# Interface mutations in an antibody Fv designed against a Brachyspira DUF4406 protein

The starting design was a 229-residue antibody Fv, modelled with its heavy-chain loops across a largely helical, acidic surface of a DUF4406 domain-containing protein from Brachyspira. Its light chain lay against an adjoining loop. All structures and outcomes here came from computational prediction, and none was confirmed by experiment.

Target sequence: MEKIKIYLSGAITGRENYEQEFYEARDKVADFMKSRNIDCEVIVPCDYDYLNKTGIWEEYLKNDIKLLLDSDCLIDIENESYESKGAMLEKRICLSLGIPKYASIKYNM

Starting design: VH: EVQLVESGPSLVKPSQTLSLTCSVTGDSIIYGRWNWIRKFPGNKLEFMGYIRHGDRTEYKPSLKSRISITRDTSKNQYFLQLNSVTAEDTATYYCARGRRLDDGGSWAYDYWGQGTSVTVSS VL: DIQMTQTTSSLSASLGDGITISCRASQDISDLLNWYQQKPDGTVKLLIYYADNLHSGVPSRFSGSGSGTDYSLTISNLEQEDIATYFCQQVYDWDGTFGGGTKLEIK

Predicted starting complex, target first:
Amino acid sequence: MEKIKIYLSGAITGRENYEQEFYEARDKVADFMKSRNIDCEVIVPCDYDYLNKTGIWEEYLKNDIKLLLDSDCLIDIENESYESKGAMLEKRICLSLGIPKYASIKYNM
Amino acid sequence: EVQLVESGPSLVKPSQTLSLTCSVTGDSIIYGRWNWIRKFPGNKLEFMGYIRHGDRTEYKPSLKSRISITRDTSKNQYFLQLNSVTAEDTATYYCARGRRLDDGGSWAYDYWGQGTSVTVSS
Amino acid sequence: DIQMTQTTSSLSASLGDGITISCRASQDISDLLNWYQQKPDGTVKLLIYYADNLHSGVPSRFSGSGSGTDYSLTISNLEQEDIATYFCQQVYDWDGTFGGGTKLEIK
């Protein structure tokens, strides 16, 4: 396996600091994987917002699903993501497709 | 409270470069979208571009050949450079924080600076 | 470019009245529309996002409505502080375009 692709999932709606939450989680995941000598790419959906031609939720969701499907696993950043329609859908996709999912790096990495 | 303050010259000669600074307090510019917007005489507002995490920028296509937005995260400031200005660039220039408000692309400018008036004239 | 039209450039109303400001898009924008208030001193505030969601701290006398191409901002019980110019903005495209503004005066 050349590089492990890790998709970060979390809540956005109603969160003033959601982008900071994603990027801090990205840094923690990267540090953890580096400490294990595992080469990885951490996919932060915010980095790919430029691929969306419109602001329509379905277009964002489609592109995020593509990113998830290209990834080896999902990490839930646990920023009240149970409240997020998008984050819960992503977890359901992982369950249906057999994509491994993990909770916060703080507790279960 | 988040505050944005624009600074720079109020008069610029044609063909020169317009350079403005946005100083931000109450929030870090490391994350989020940090925008430049201008208002022409006659109340026409125009999005110009933004800078975000990783020094990534997006520019309005009509300005792309002559605009540059940069930042200094240690000073919590970001900057506009607009090259080769003409009288048509006379406007009030605003910096603004952009936020994505839901899981889709619903975003808005939730904090604005007071604006700085720039006249391009010989 | 999606063009945003506010056909009324100026409105005059009395304290305590209700008013409606219209905004029309050149195509369906799927409720991806914001409203901003710019006061005479230059201060700009976000009022409404996603057509009808009131931004935090905005008085409940402000409301948004509409769908498709036609959107409205309604202000009830007008107060002196509501003297401002109101702008709509589409965010259907990432580079968001603005309406021409509607100036509200209290007579």

Numbering is sequential along each chain rather than by an antibody scheme. Binder residues are marked VH or VL, and unmarked residues belong to the target.

VH Arg52, VH Arg56, VH Arg97 and VH Arg100 formed salt bridges with an acidic patch comprising Glu16, Glu19, Asp47 and Asp49. VH Tyr31 and VH His53 rested against Tyr23, while CDR-H3 reached Thr13 and Gly55. VL Leu32 and VL Tyr92 together covered the loop from Thr54 to Ile56.

## 1. VH D102N

VH Asp102, in CDR-H3, lay against Thr13 and was replaced by its neutral amide counterpart. The predicted result of D102N was an improvement over the starting design, and the mutation was kept.

VH Asn102 only grazed Thr13, and VH Asp103 lost a hydrogen bond to that residue's backbone. These changes did not explain the gain, although removing a negative charge near an acidic surface may have helped.

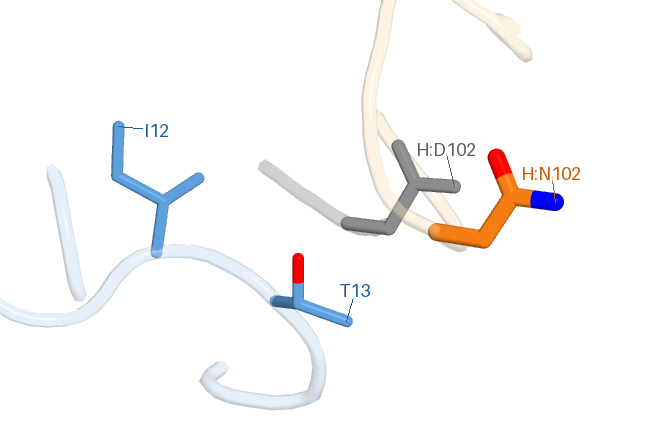
VH D102N near target Ile12 and Thr13, with the old side chain in gray, the new one in orange and target residues in blue. In every panel, a dashed line is a polar contact in that particular model; only those that persist from model to model count as bonds in the text.

## 2. VH R52Q / VL L32N

VH Arg52, in CDR-H2, formed salt bridges with Glu19 and Asp47 and hydrogen bonds with Tyr23 and the Cys46 backbone. VL Leu32, in CDR-L1, contacted Gly55 and Ile56. The R52Q/L32N variant was predicted to bind far less avidly than the best design so far and was discarded.

The antibody could no longer be placed reliably. Glutamine cannot form salt bridges, and asparagine offers less nonpolar surface than leucine, so either mutation could have been responsible.

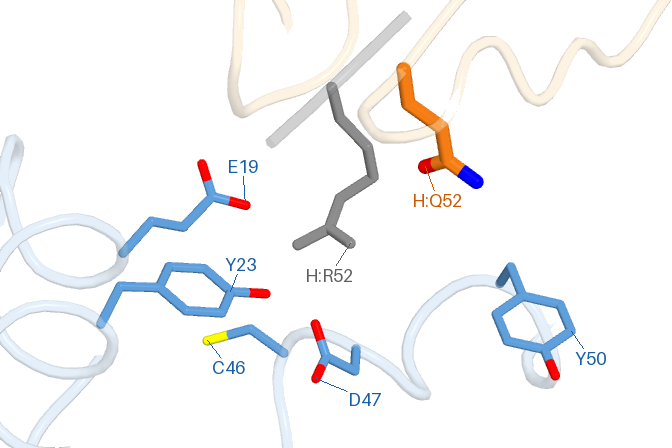
VH R52Q with target Glu19, Tyr23, Cys46, Asp47 and Tyr50.

## 3. VH G105P

VH Gly105, in CDR-H3, shared a main-chain hydrogen bond with Gly55. With G105P, modelled binding came out much weaker, and glycine was retained.

No dependable binding mode emerged. Proline lacks a backbone NH and restricts the main chain, which probably disturbed the shape of the loop.

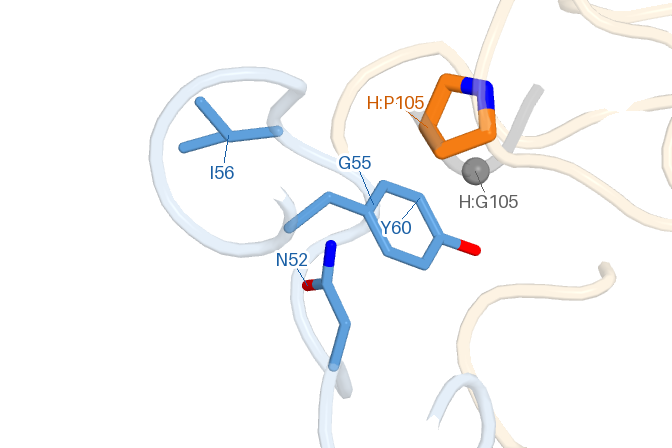
VH G105P with target Asn52, Gly55, Ile56 and Tyr60.

## 4. VH H53Y

VH His53, in CDR-H2, rested against Tyr23. The prediction for H53Y was an improvement, and the mutation was carried forward.

VH Tyr53 kept the Tyr23 contact and added a hydrogen bond to Arg26. The longer side chain apparently preserved aromatic packing while reaching another polar partner on the same helix.

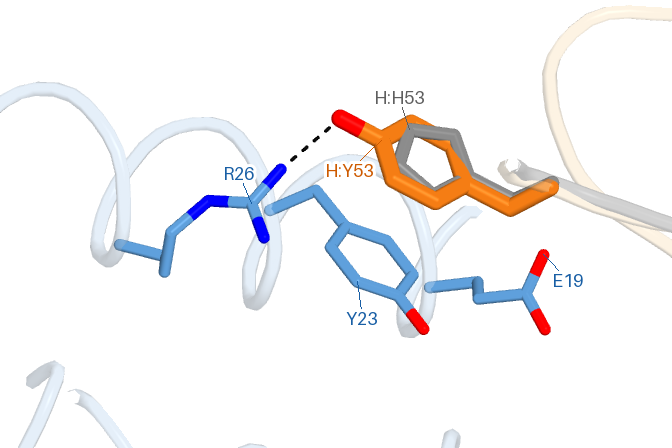
VH H53Y with target Glu19, Tyr23 and Arg26.

## 5. VH E58D/R100I

VH Glu58, in CDR-H2, brushed Tyr50. VH Arg100, in CDR-H3, lay against Ile12, Tyr18 and Tyr60 and formed a salt bridge with Asp49. The E58D/R100I variant was expected to bind much less avidly than the best design so far and was dropped.

Its position on the target was uncertain. Isoleucine has neither the reach nor the charge of arginine, making R100I the likelier cause, but the mutations were not tested separately.

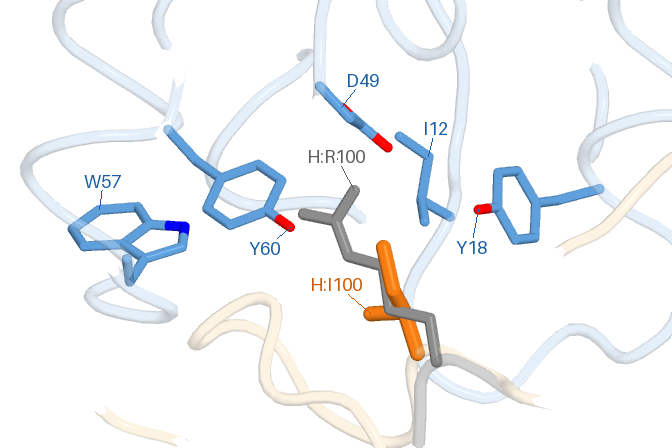
VH R100I with target Ile12, Tyr18, Asp49, Trp57 and Tyr60.

## 6. VH R99F/L101V

Within CDR-H3, VH Arg99 lay against Glu16, whereas VH Leu101 had no persistent target contact. With R99F/L101V, computed binding came out stronger, and both mutations were adopted.

Neither new side chain engaged the target consistently, but the surrounding contacts changed. VH Arg100 gained a hydrogen bond to Tyr18, VH Asn102 gained one to the Gly55 backbone, and VL Trp94 formed a main-chain hydrogen bond with Lys53. Lost were the VH Arg100 contact with Tyr60 and the backbone hydrogen bonds from VH Asp103 to Thr13 and from VH Gly105 to Gly55. The benefit probably came from a resettling of the loop and could not be assigned to either mutation alone.

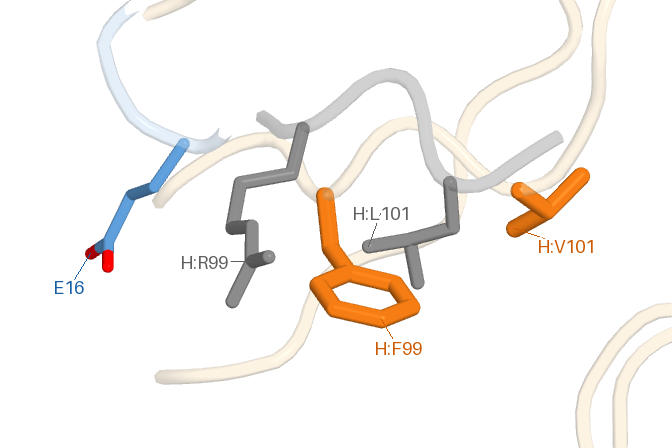
VH R99F/L101V with target Glu16.

## 7. VH R56I/G98A

VH Arg56, in CDR-H2, held Asp47 through packing, a salt bridge and a hydrogen bond to its backbone. VH Gly98, in CDR-H3, had no stable partner on the target. R56I/G98A was a predicted setback and was not kept.

Neither replacement made a lasting contact. VH Arg100 regained Tyr60, while VH Glu58 lost its packing against Tyr50. Losing the charge pair with Asp47 was a plausible cost, although the added methyl group in CDR-H3 may also have contributed.

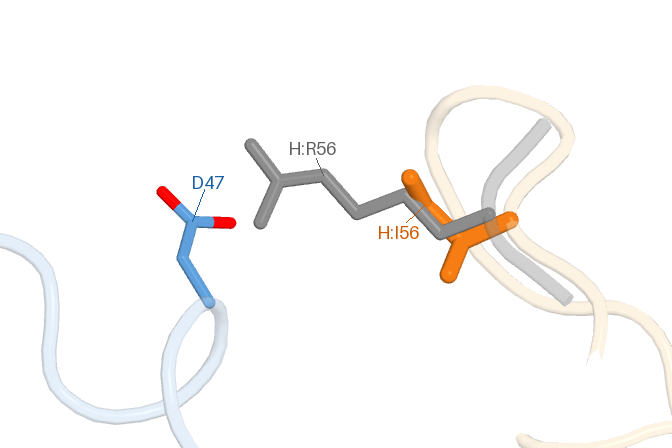
VH R56I with target Asp47.

## 8. VH N102D

VH Asn102, now hydrogen-bonded to the Gly55 backbone, was returned to the original aspartate. The N102D variant was predicted to bind far less avidly than the best design so far, so asparagine stayed.

VH Asp102 made only marginal contact with Gly55. Asparagine can donate a side-chain hydrogen bond to a backbone carbonyl, whereas charged aspartate cannot. This may explain why the choice mattered so much in the resettled loop, and the direction agreed with variant 1.

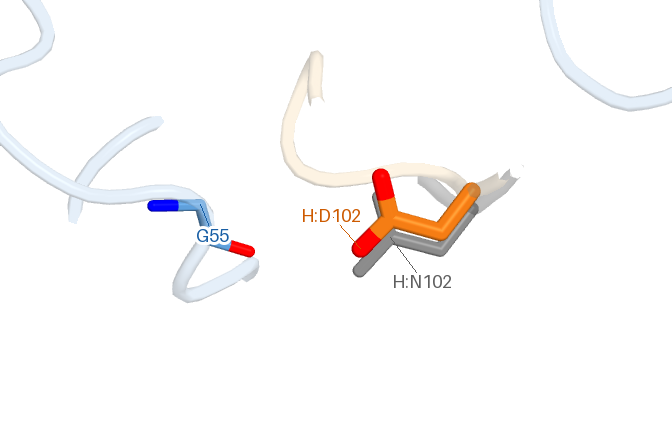
VH N102D with target Gly55.

## 9. VH R97W

VH Arg97, at the base of CDR-H3, formed a salt bridge with Glu16. With R97W, modelled binding came out much weaker, and the mutation was rejected.

VH Trp97 lay against Glu16 without offering a countercharge. VH Glu58 gained a salt bridge with Lys53, and VH Phe99 reached Gly14 and Glu16. However, VH Arg52 lost its salt bridge with Asp47, VH Glu58 left Tyr50, and VH Asp103 stopped packing against Thr13. The added packing apparently could not replace charge pairing at the acidic patch.

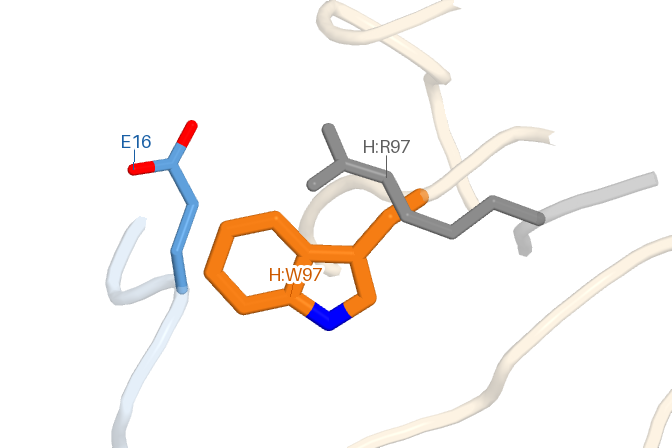
VH R97W with target Glu16.

## 10. VH N102D/W107F

VH Asn102 was hydrogen-bonded to the Gly55 backbone, and VH Trp107, also in CDR-H3, lightly touched Tyr18. The prediction for N102D/W107F was a large setback, and neither mutation was kept.

VH Asp102 only skimmed Thr13 and Gly55, and VH Phe107 remained marginal to Tyr18. VH Asp103 regained a backbone hydrogen bond with Thr13, but VL Trp94 released Lys53 and VH Glu58 left Tyr50. N102D alone had caused a large drop, so the effect of W107F was unresolved.

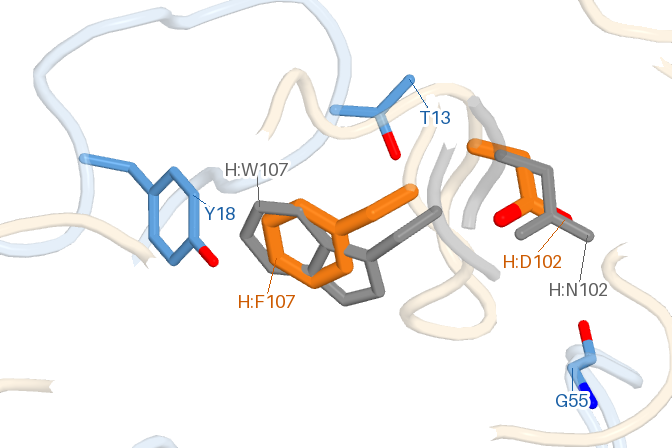
VH N102D/W107F with target Thr13, Tyr18 and Gly55.

## 11. VH G104F

VH Gly104, in CDR-H3, made glancing contacts with Tyr60 and the stretch from Thr54 to Trp57. The G104F variant was expected to bind far less avidly than the best design so far and was set aside.

VH Phe104 reached Leu61, Asp64 and Gly86, and the antibody shifted on the target. CDR-H3 gained contacts with Gly14 and a backbone hydrogen bond with Thr13. In exchange, VH Arg52 and VH Asn102 lost their hydrogen bonds to Cys46 and Gly55, respectively, and VH Asp103 lost its Thr13 packing. The ring probably could not fit without displacing the established interface.

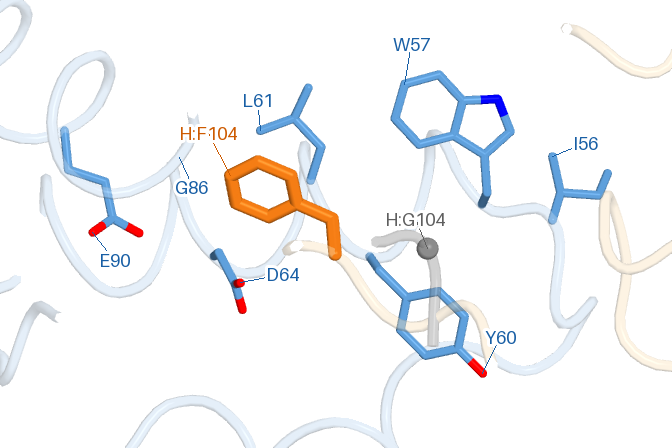
VH G104F with target Ile56, Trp57, Tyr60, Leu61, Asp64 and Gly86.

## 12. VL D31N

VL Asp31, in CDR-L1, had no consistent contact with the target. With D31N, computed binding came out about equal to that of the best design so far, which was left unchanged.

VL Asn31 likewise stayed clear of the target. Unlike the same exchange at VH 102, this one probably lay too far from the interface to matter.

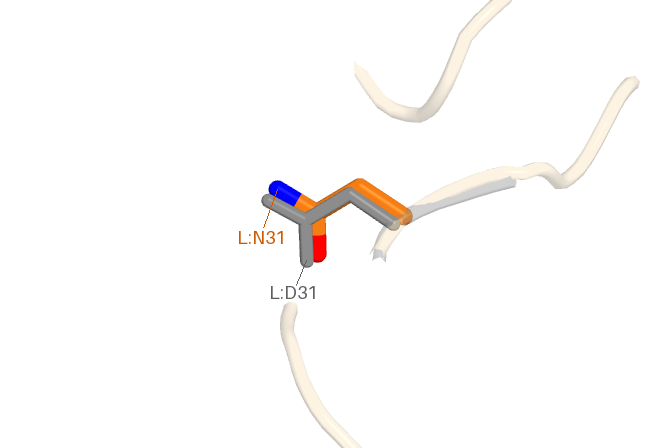
VL D31N, with no target residue close enough to be drawn.

## 13. VH Y31F / VL L32H

VH Tyr31, in CDR-H1, lay across Glu19, Gln20 and Tyr23, and VL Leu32 contacted Gly55. Y31F/L32H was a large predicted setback and was discarded.

No reliable complex was obtained. The loss of the tyrosine hydroxyl, the more polar ring beside Gly55, or both could have been responsible.

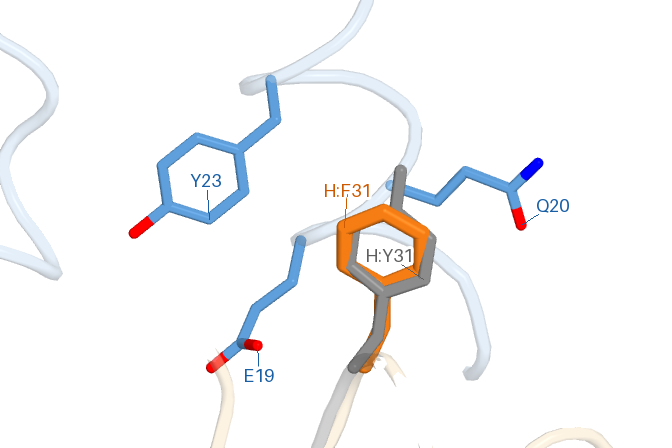
VH Y31F with target Glu19, Gln20 and Tyr23.

## 14. VH G32D/G104Y

The backbone of VH Gly32, in CDR-H1, was hydrogen-bonded to Glu19, and VH Gly104 sat loosely beside Tyr60 and the Thr54 to Trp57 stretch. The G32D/G104Y variant was predicted to bind much less avidly than the best design so far and was not adopted.

The docking arrangement was undetermined. Aspartate could have repelled Glu19, and tyrosine probably introduced the crowding suspected for G104F, but their contributions could not be separated.

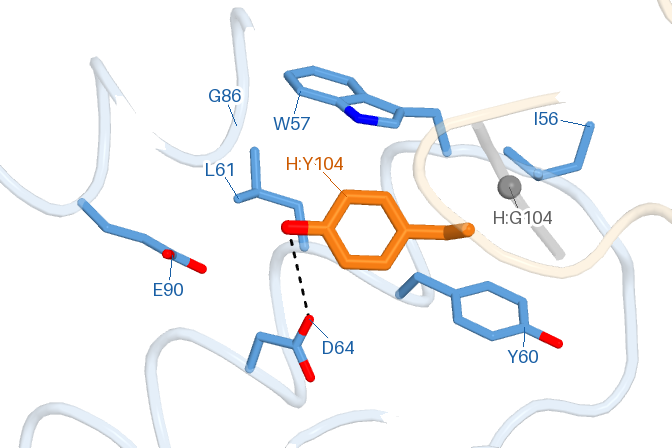
VH G104Y with target Ile56, Trp57, Tyr60, Leu61, Asp64 and Gly86.

## 15. VL V91G/D93G

In CDR-L3, VL Val91 grazed Gly55, and VL Asp93 grazed Lys53 and Thr54. With V91G/D93G, modelled binding came out weaker, and the original residues were retained.

The glycines kept faint contacts with Gly55 and Lys53, respectively, and VH Ser106 came to rest against Gly55. VL Trp94 lost both its packing and its main-chain hydrogen bond with Lys53, and VH Glu58 left Tyr50. The glycines may have loosened the loop that positioned VL Trp94.

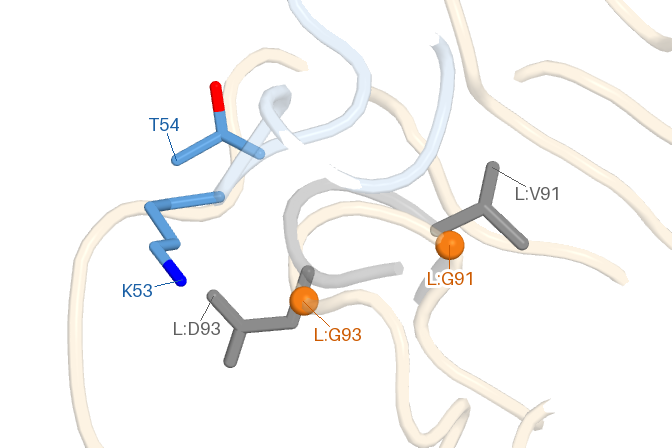
VL V91G/D93G with target Lys53 and Thr54.

## 16. VH Y31R

VH Tyr31, which covered Glu19, Gln20 and Tyr23, was this time mutated alone. The prediction for Y31R was a large setback, and tyrosine was kept.

The antibody had no well-defined placement. Despite the nearby acidic residues, a flexible cation apparently could not replace the flat ring against this helix.

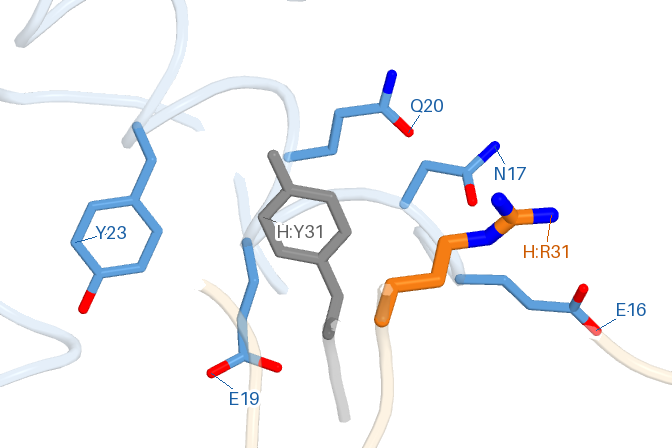
VH Y31R with target Glu16, Asn17, Glu19, Gln20 and Tyr23.

## 17. VH I29V/G98A

Neither VH Ile29, in CDR-H1, nor VH Gly98 engaged the target consistently. The I29V/G98A variant was expected to bind less avidly than the best design so far and was dropped.

The new residues also stayed out of contact. VH Arg100 regained Tyr60, VH Glu58 left Tyr50, and VL Trp94 lost its packing against Lys53. The first two changes had also appeared in variant 7, hinting at an indirect effect of G98A, although that mutation was never isolated.

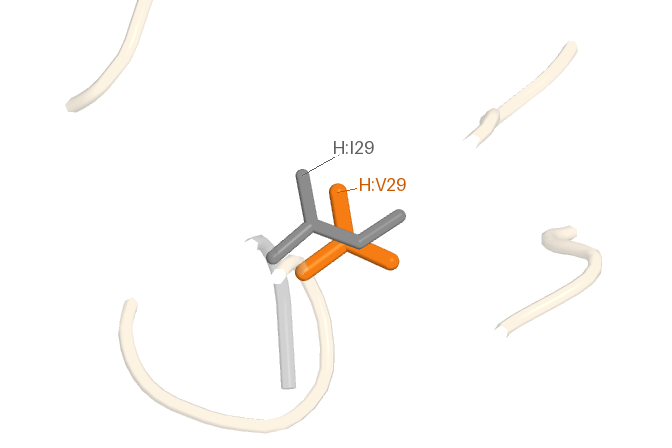
VH I29V, with no target residue close enough to be drawn.

## Final design

The best design overall was variant 6, carrying VH H53Y/R99F/L101V/D102N. It was predicted to bind far better than the starting design, with moderate confidence in the modelled interface.

Final design: VH: EVQLVESGPSLVKPSQTLSLTCSVTGDSIIYGRWNWIRKFPGNKLEFMGYIRYGDRTEYKPSLKSRISITRDTSKNQYFLQLNSVTAEDTATYYCARGFRVNDGGSWAYDYWGQGTSVTVSS VL: DIQMTQTTSSLSASLGDGITISCRASQDISDLLNWYQQKPDGTVKLLIYYADNLHSGVPSRFSGSGSGTDYSLTISNLEQEDIATYFCQQVYDWDGTFGGGTKLEIK

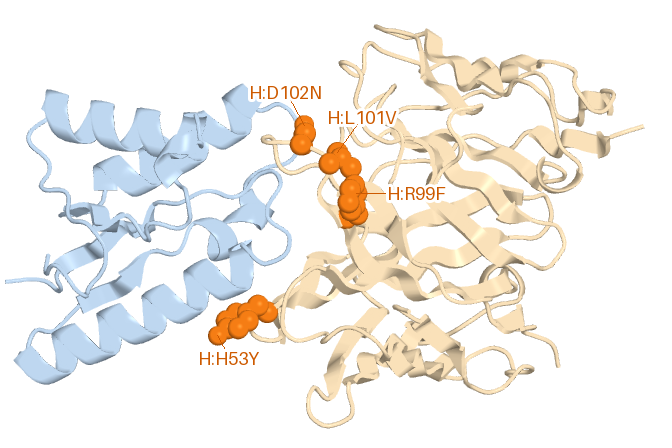
The final complex, with the target in pale blue, the binder in pale orange and side chains that differ from the start as orange spheres.

## What the predictions favored for this target

The predictions favored arginines facing the acidic patch. In the final model, VH Arg97 paired with Glu16, VH Arg52 with Glu19 and Asp47, VH Arg56 with Asp47, and VH Arg33 with Asp49. VH Arg100 lay against Ile12 and Tyr18 and hydrogen-bonded to the latter. Among these arginines, only VH Arg97 was tested alone. Positive charge was not favored everywhere: VH Arg99 was dispensable in the R99F/L101V pair, and the helix bearing Tyr23 preferred tyrosine at both VH 31 and VH 53.

The loop from Lys53 to Ile56 was engaged through its backbone by VH Asn102, VL Tyr92 and VL Trp94, with VL Leu32 alongside, while VH Asp103 held Thr13 and Trp57. Here the predictions favored a neutral amide at VH 102 and glycine at VH 104 and VH 105.

The clearest changes to avoid were aspartate at VH 102, an aromatic ring at VH 104, proline at VH 105, tryptophan at VH 97 and arginine at VH 31. Paired mutations also argued, less directly, against removing the other tested arginines of the acidic patch, replacing VL Leu32 with a polar residue, enlarging VH Gly32 or VH Gly98, and adding glycines to CDR-L3.